The target is an arthropod synaptotagmin-16-like protein: MERAKSYRLCTEPILWCFQRAVGRGSGASSPVVTSAGSARTLPRWGAPGLLLGLQYSRTTGRLAAEVVKGSHFRSNSGSRAPDTYVRLLLVSSSGSELASGKTSVRRAQINPLFRETLMFQLPLFQFSDVSLIVSVYNKRTMRKRDLIGWFGLGHSSTSSEERRHWADARDAQGVQICRWHLLSAE

The starting binder is a nanobody, numbered sequentially along its chain: QVQLQESGGGLVQAGGSLRLSCAASERTFSRAVAGWFRQGPGKEREFAAAISRSGDYTYYADSVKGRFTISRDNDKNTVYLQMNSLKPDDTAVYYCAAKNSRLTLYEMTLEYVQYWGQGTQVTVSS

A model of the two together, with the target as the first chain:
Amino acid sequence: MERAKSYRLCTEPILWCFQRAVGRGSGASSPVVTSAGSARTLPRWGAPGLLLGLQYSRTTGRLAAEVVKGSHFRSNSGSRAPDTYVRLLLVSSSGSELASGKTSVRRAQINPLFRETLMFQLPLFQFSDVSLIVSVYNKRTMRKRDLIGWFGLGHSSTSSEERRHWADARDAQGVQICRWHLLSAE
Amino acid sequence: QVQLQESGGGLVQAGGSLRLSCAASERTFSRAVAGWFRQGPGKEREFAAAISRSGDYTYYADSVKGRFTISRDNDKNTVYLQMNSLKPDDTAVYYCAAKNSRLTLYEMTLEYVQYWGQGTQVTVSS
Repeated sequence: MERAKSYRLCTEPILWCFQRAVGRGSGASSPVVTSAGSARTLPRWGAPGLLLGLQYSRTTGRLAAEVVKGSHFRSNSGSRAPDTYVRLLLVSSSGSELASGKTSVRRAQINPLFRETLMFQLPLFQFSDVSLIVSVYNKRTMRKRDLIGWFGLGHSSTSSEERRHWADARDAQGVQICRWHLLSAE
Repeated sequence: QVQLQESGGGLVQAGGSLRLSCAASERTFSRAVAGWFRQGPGKEREFAAAISRSGDYTYYADSVKGRFTISRDNDKNTVYLQMNSLKPDDTAVYYCAAKNSRLTLYEMTLEYVQYWGQGTQVTVSS
């Protein structure tokens, strides 16, 4: 595949990414986390987070969700680093599953690097009506898993950070928007 | 085994309000995702509202959003559904539901519900 314009993924905490230019949907790409407001939602004691890239094509209705990396993933029951994977669930406003996918498992890592992309079909007219639920699980056994945390974007966004990322991705004219999200343990 | 008991149903005029309660038999209910489903005449049981175990996160079906409010009091092992601006289309049997918190509240579907209440009838007259 030819080299597309390189996206610079944000590998820094949100505070450092504030210093970089922000793509505002004018056609320029900025994979660096860009919103100054989002930096004020991170607790200083290392709350778990996930770096998520969203790239949306209005013309094809394709949503590329790249699970980039996690930060501070810990299990409730031990000091050992968990075996984690991320599940993405696209739901309708009525609560019905439209599509889902999951990453591979990253073994024994507090700050796993995934760099895995899941593709969804999401026509533009549905964009404001659906939610993307991103859940991080600690895989205990073949049949057991524990939720480490989650966040939701779209119709039922969990915070203003998620709401802003969803809107920016819709309006970015096919450019990937990459941002950190805090995980809720609920 | 968790047992769920609904109360607060009845007959109400269109535009009126009702508050449903769901009391649980076990304190482990405070560790469960809870919700409400409803089944109208001749219809399948459908999702109405869900609430996380702490109560900090809620999710609503579009048909009730803005009119219904789900809440919980974990000290009383009780979940509530405040229903305002009721319409005849809200006429249904309302069921309290609960499931294990190992999944998110957005996975509150018929397949994942572990415990059901007996249901309480709500009738909205025009």

All structures and effects on binding are computed from models of the interface, not measured.

## Trial 1: S54Y+Y57L

With S54Y+Y57L in place, predicted binding is weaker than for the starting design, which remains the incumbent. In the binder's CDR2 loop, Ser54 hydrogen-bonds to target Glu186, while Tyr57 lies against target Trp150, Thr158 and Glu186. The variant cannot be placed reliably on the target. Either replacing the small hydrogen-bond donor or removing the flat ring could be responsible.

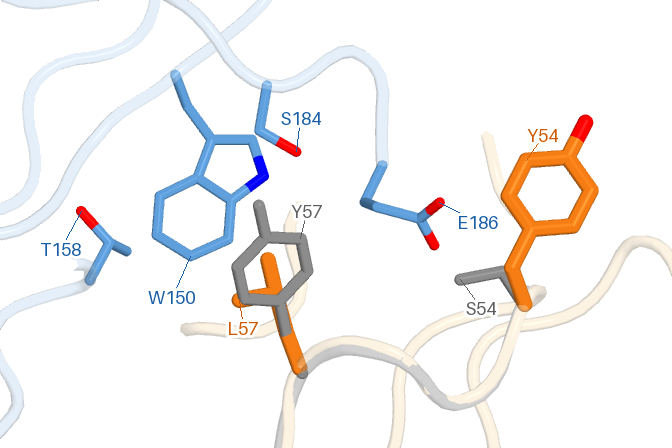
S54Y+Y57L laid onto the earlier pose near target Trp150 and Glu186, with old side chains gray, new ones orange and target residues blue. Each close-up shows one of several predicted models, with close polar atoms joined by dashes; the discussion ignores those that don't recur across predictions.

## Trial 2: S54T+G55S

S54T+G55S lowers predicted binding relative to the incumbent. Binder Gly55 has no steady target contact, and the variant's position is uncertain. Threonine keeps the hydroxyl with which Ser54 reaches target Glu186, but its branch, or the loss of glycine's flexibility next door, may distort the loop.

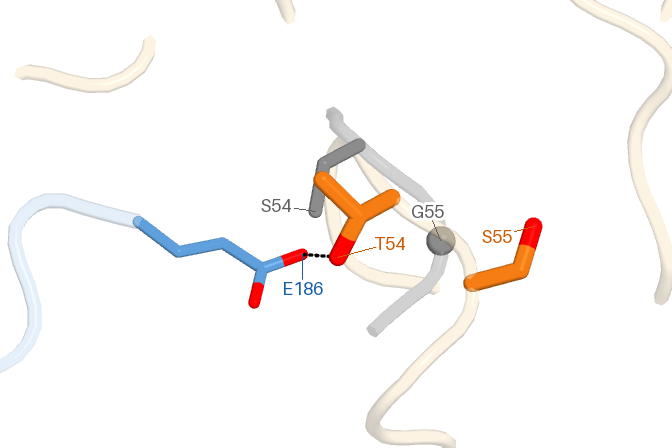
S54T+G55S beside target Glu186.

## Trial 3: S54Y+Y57F

Under S54Y+Y57F, interaction with the target is predicted to be disfavoured. Phenylalanine retains a ring for target Trp150, yet no dependable binding mode emerges. Suspicion falls on the binder's Ser54, replaced in every variant so far, though never alone.

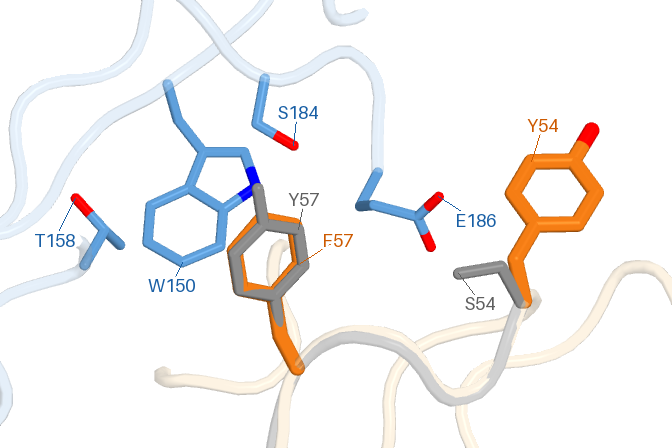
S54Y+Y57F laid onto the earlier pose near target Trp150, Thr158 and Glu186.

## Trial 4: L103I+Q114D

Predicted binding under L103I+Q114D is greatly improved, and this pair of CDR3 swaps makes the new incumbent. Binder Ile103 rests against target Arg145 as leucine did, and position 114 has no steady contact before or after. Elsewhere, binder Arg102 gains a hydrogen bond to the backbone of target Leu147, while binder Tyr57 loses touch with target Thr158. The loop may sit more favourably, but neither swap's own contacts explain the gain, and the credit cannot be divided.

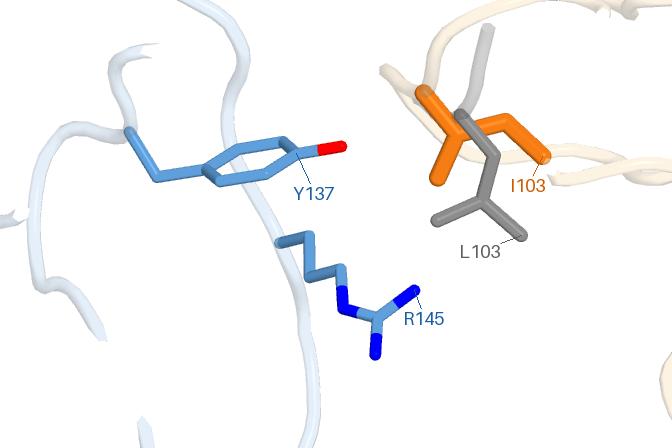
L103I beside target Tyr137 and Arg145.

## Trial 5: T104F

Bearing T104F, the binder is predicted to bind far less strongly than the incumbent. Its Thr104, in CDR3, nestles against target Leu147 and Trp150; with phenylalanine there, the docking becomes uncertain. These hydrophobic neighbours might seem to invite a ring, but its bulk probably disturbs the surrounding fit.

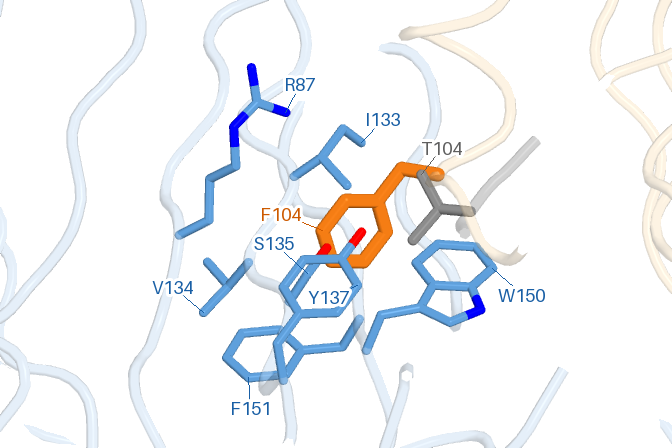
T104F laid onto the earlier pose among target Ile133, Ser135, Tyr137 and Trp150.

## Trial 6: R53Y+T104R

With R53Y+T104R in place, expected binding is much weaker than for the incumbent. Binder Arg53, in CDR2, hydrogen-bonds to the backbone of target Ala185, while the swap at 104 puts a long, charged side chain where threonine meets target Leu147 and Trp150. Either change could explain why the model finds no convincing arrangement.

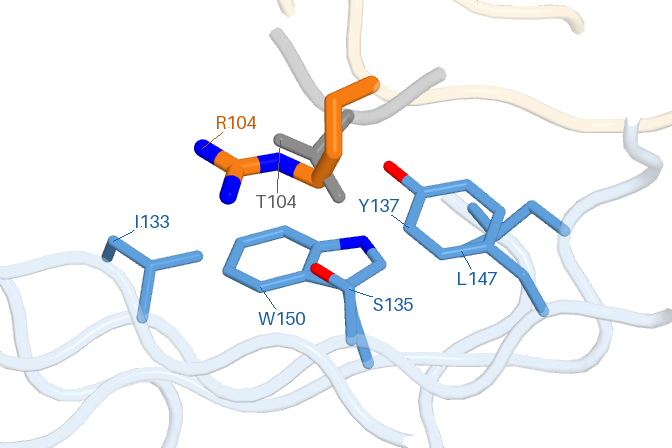
T104R near target Ile133, Leu147 and Trp150.

## Trial 7: Y57F

Y57F leaves predicted binding about level with the incumbent and is not kept. The binder gives up a hydrogen bond to target Ser184, but its ring stays against target Trp150 and Glu186 and regains Thr158. The ring appears to do the useful work, with the hydroxyl dispensable.

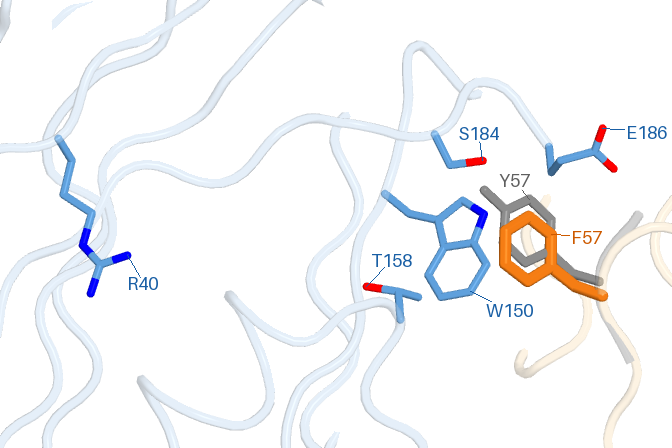
Y57F near target Trp150, Thr158, Ser184 and Glu186.

## Trial 8: R53N

Under R53N, the modelled interaction is strongly disfavoured, and the variant has no well-defined placement. Asparagine can donate hydrogen bonds, but may be too short to replace binder Arg53 at the backbone of target Ala185. It also removes a positive charge near target Glu186.

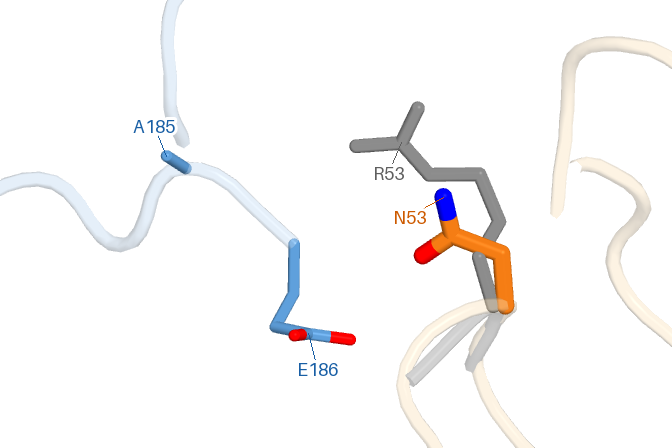
R53N laid onto the earlier pose beside target Ala185 and Glu186.

## Trial 9: L105F

Predicted binding under L105F is severely impaired. Binder Leu105, in CDR3, leans on target Trp150, and the phenylalanine variant cannot be positioned with confidence. Aromatic rings often pair well, but leucine's smaller, more adaptable shape seems to suit this spot better.

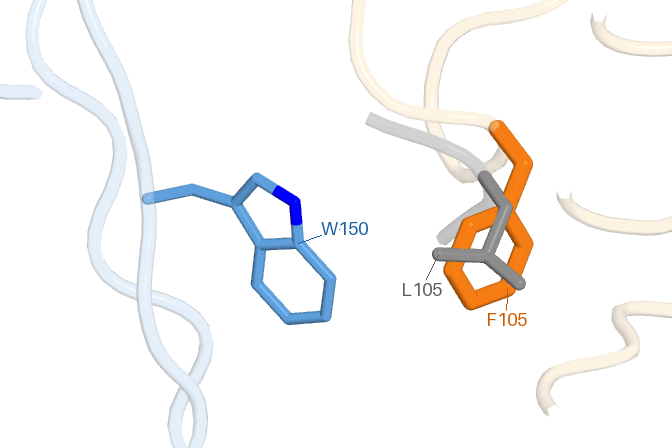
L105F beside target Trp150.

## Trial 10: Y59W+I103F

Bearing Y59W+I103F, the binder is expected to bind far less strongly. In the incumbent, Tyr59 of CDR2 touches target Gly95 and hydrogen-bonds to its backbone, while binder Ile103 meets target Arg145. Both swaps add bulk, and either might crowd the interface, but the unresolved docking cannot show which.

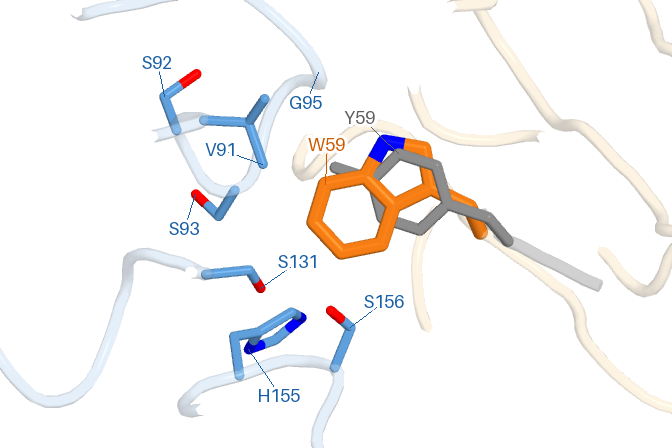
Y59W near target Val91, Ser93, Gly95 and Ser156.

## Trial 11: G55R+I103F

With G55R+I103F in place, computed binding is much weaker than for the incumbent, and the complex is again poorly defined. Binder Gly55 only grazes target Glu186; arginine offers a complementary charge but restricts the backbone. The recurrence of I103F suggests that a ring fits badly beside target Arg145, although neither trial isolates it.

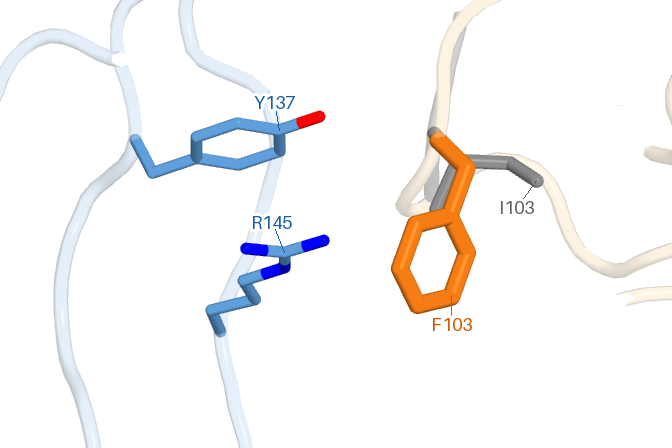
I103F beside target Tyr137 and Arg145.

## Trial 12: Y59L

Y59L raises predicted binding and joins the incumbent. Leucine forfeits the hydrogen bond to the backbone of target Gly95 but still touches that residue. Meanwhile binder Tyr57 recovers contact with target Thr158, and binder Tyr106 reaches target Val91. The smaller side chain may let both loops settle closer, outweighing the lost bond.

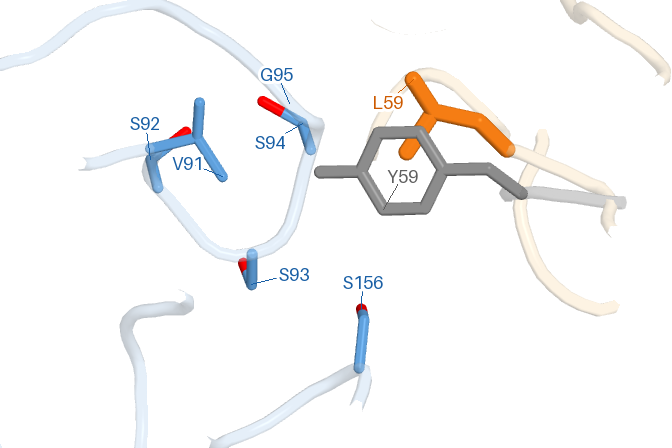
Y59L near target Val91, Ser94 and Gly95.

## Trial 13: T104F+Y112F

Under T104F+Y112F, interaction is predicted to be heavily disfavoured, with no trustworthy geometry for the complex. Binder Tyr112, in CDR3, merely brushes target Arg145. Replacing binder Thr104 at target Leu147 and Trp150 is the likelier cause, since T104F alone was already damaging.

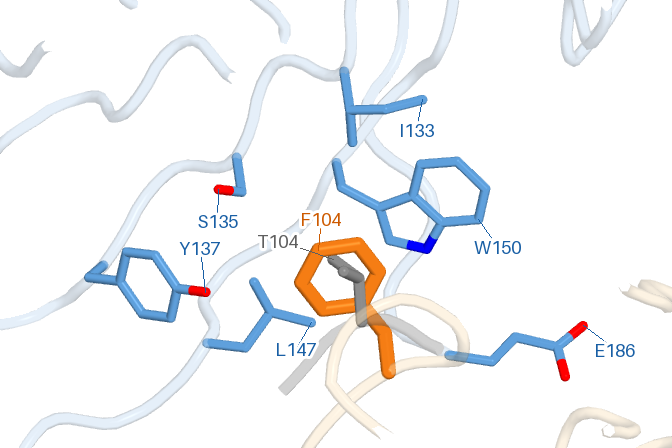
T104F among target Ile133, Leu147 and Trp150.

## Trial 14: D56R+Y57F

Predicted binding under D56R+Y57F is improved, and both swaps enter the incumbent. Binder Asp56 held a negative charge close to target Glu186; arginine keeps the contact without that repulsion, though no salt bridge appears. Binder Phe57 meets target Trp150, Thr158 and Glu186 just as tyrosine did. Because Y57F alone made little difference in an earlier incumbent, relief of the charge clash is the more plausible source of the gain.

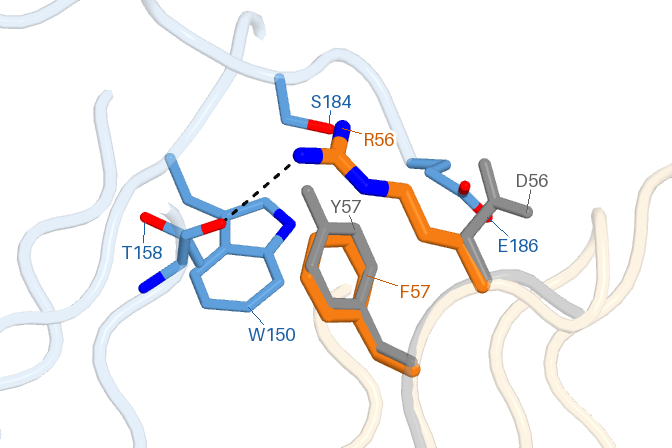
D56R+Y57F near target Trp150, Thr158 and Glu186.

## Trial 15: Y112F

Bearing Y112F, the binder is predicted to bind with essentially unchanged strength, so the incumbent stays. Its Phe112 makes fuller contact with target Arg145 than tyrosine did, to no evident benefit. This tolerance supports blaming T104F in trial 13.

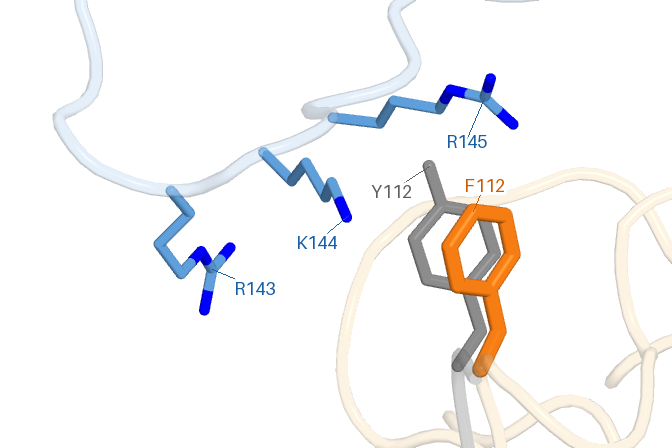
Y112F beside target Arg143, Lys144 and Arg145.

## Trial 16: A32Y+T104F

With A32Y+T104F in place, predicted binding is weaker than for the incumbent. Binder position 32, in CDR1, has no steady target contact with either side chain. This time binder Phe104 is accommodated, adding target Ile133 and Ser135 to its contacts with Leu147 and Trp150, and binder Phe57 reaches target Ser184. However, the salt bridge from binder Glu107 to target Arg87 is lost. The ring may fit only at the expense of a neighbouring interaction, though A32Y could also contribute.

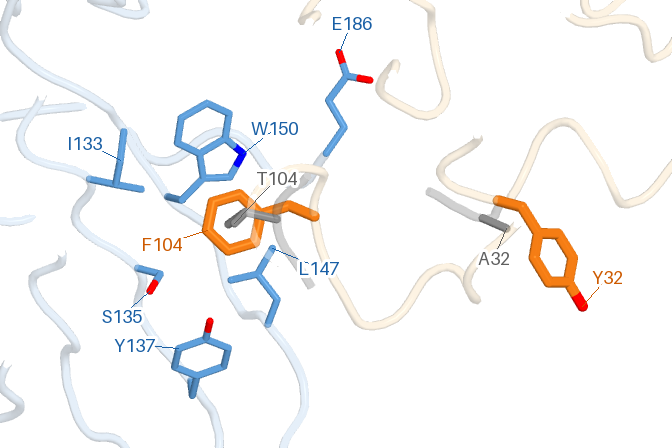
A32Y+T104F, with target Ile133, Ser135, Leu147 and Trp150 drawn.

## The resulting design

The best design comes from trial 14 and carries D56R+Y57F+Y59L+L103I+Q114D. It has a confidently modelled interface and is predicted to bind far better than the starting nanobody.

Its sequence is: QVQLQESGGGLVQAGGSLRLSCAASERTFSRAVAGWFRQGPGKEREFAAAISRSGRFTLYADSVKGRFTISRDNDKNTVYLQMNSLKPDDTAVYYCAAKNSRITLYEMTLEYVDYWGQGTQVTVSS

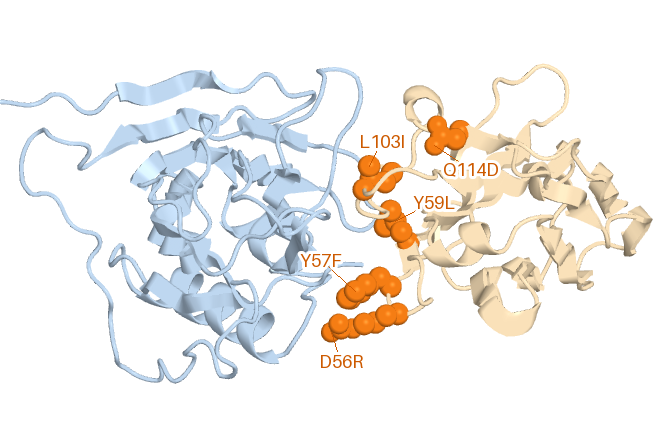
The final complex, with the target pale blue, the binder pale orange and side chains that differ from the start as orange spheres.

The predictions favour a binder that surrounds target Trp150 with well-fitted side chains: a ring at 57, compact threonine at 104, leucine at 105 and tyrosine at 106. Leucine is preferred to tyrosine at binder position 59, facing target Ser94 and Gly95.

Around target Glu186, they favour small hydrogen-bond donors, binder Ser52 and Ser54, alongside arginines at 53 and 56. Binder Arg102 and Glu107, neither of them varied, supply further charge matching: the former pairs with target Asp146 and bonds to the Leu147 backbone, while the latter bridges to target Arg87 and Arg145. Binder Ile103 and Asp114 are best kept together, as their benefit was never separated.

The models argue against shortening binder Arg53, placing an acid beside target Glu186, or putting phenylalanine at binder positions 104 and 105. Enlarging binder positions 54, 55, 59 and 103 also looks unpromising, on evidence from paired swaps only. On this surface, shape and charge matching appear to matter more than added bulk.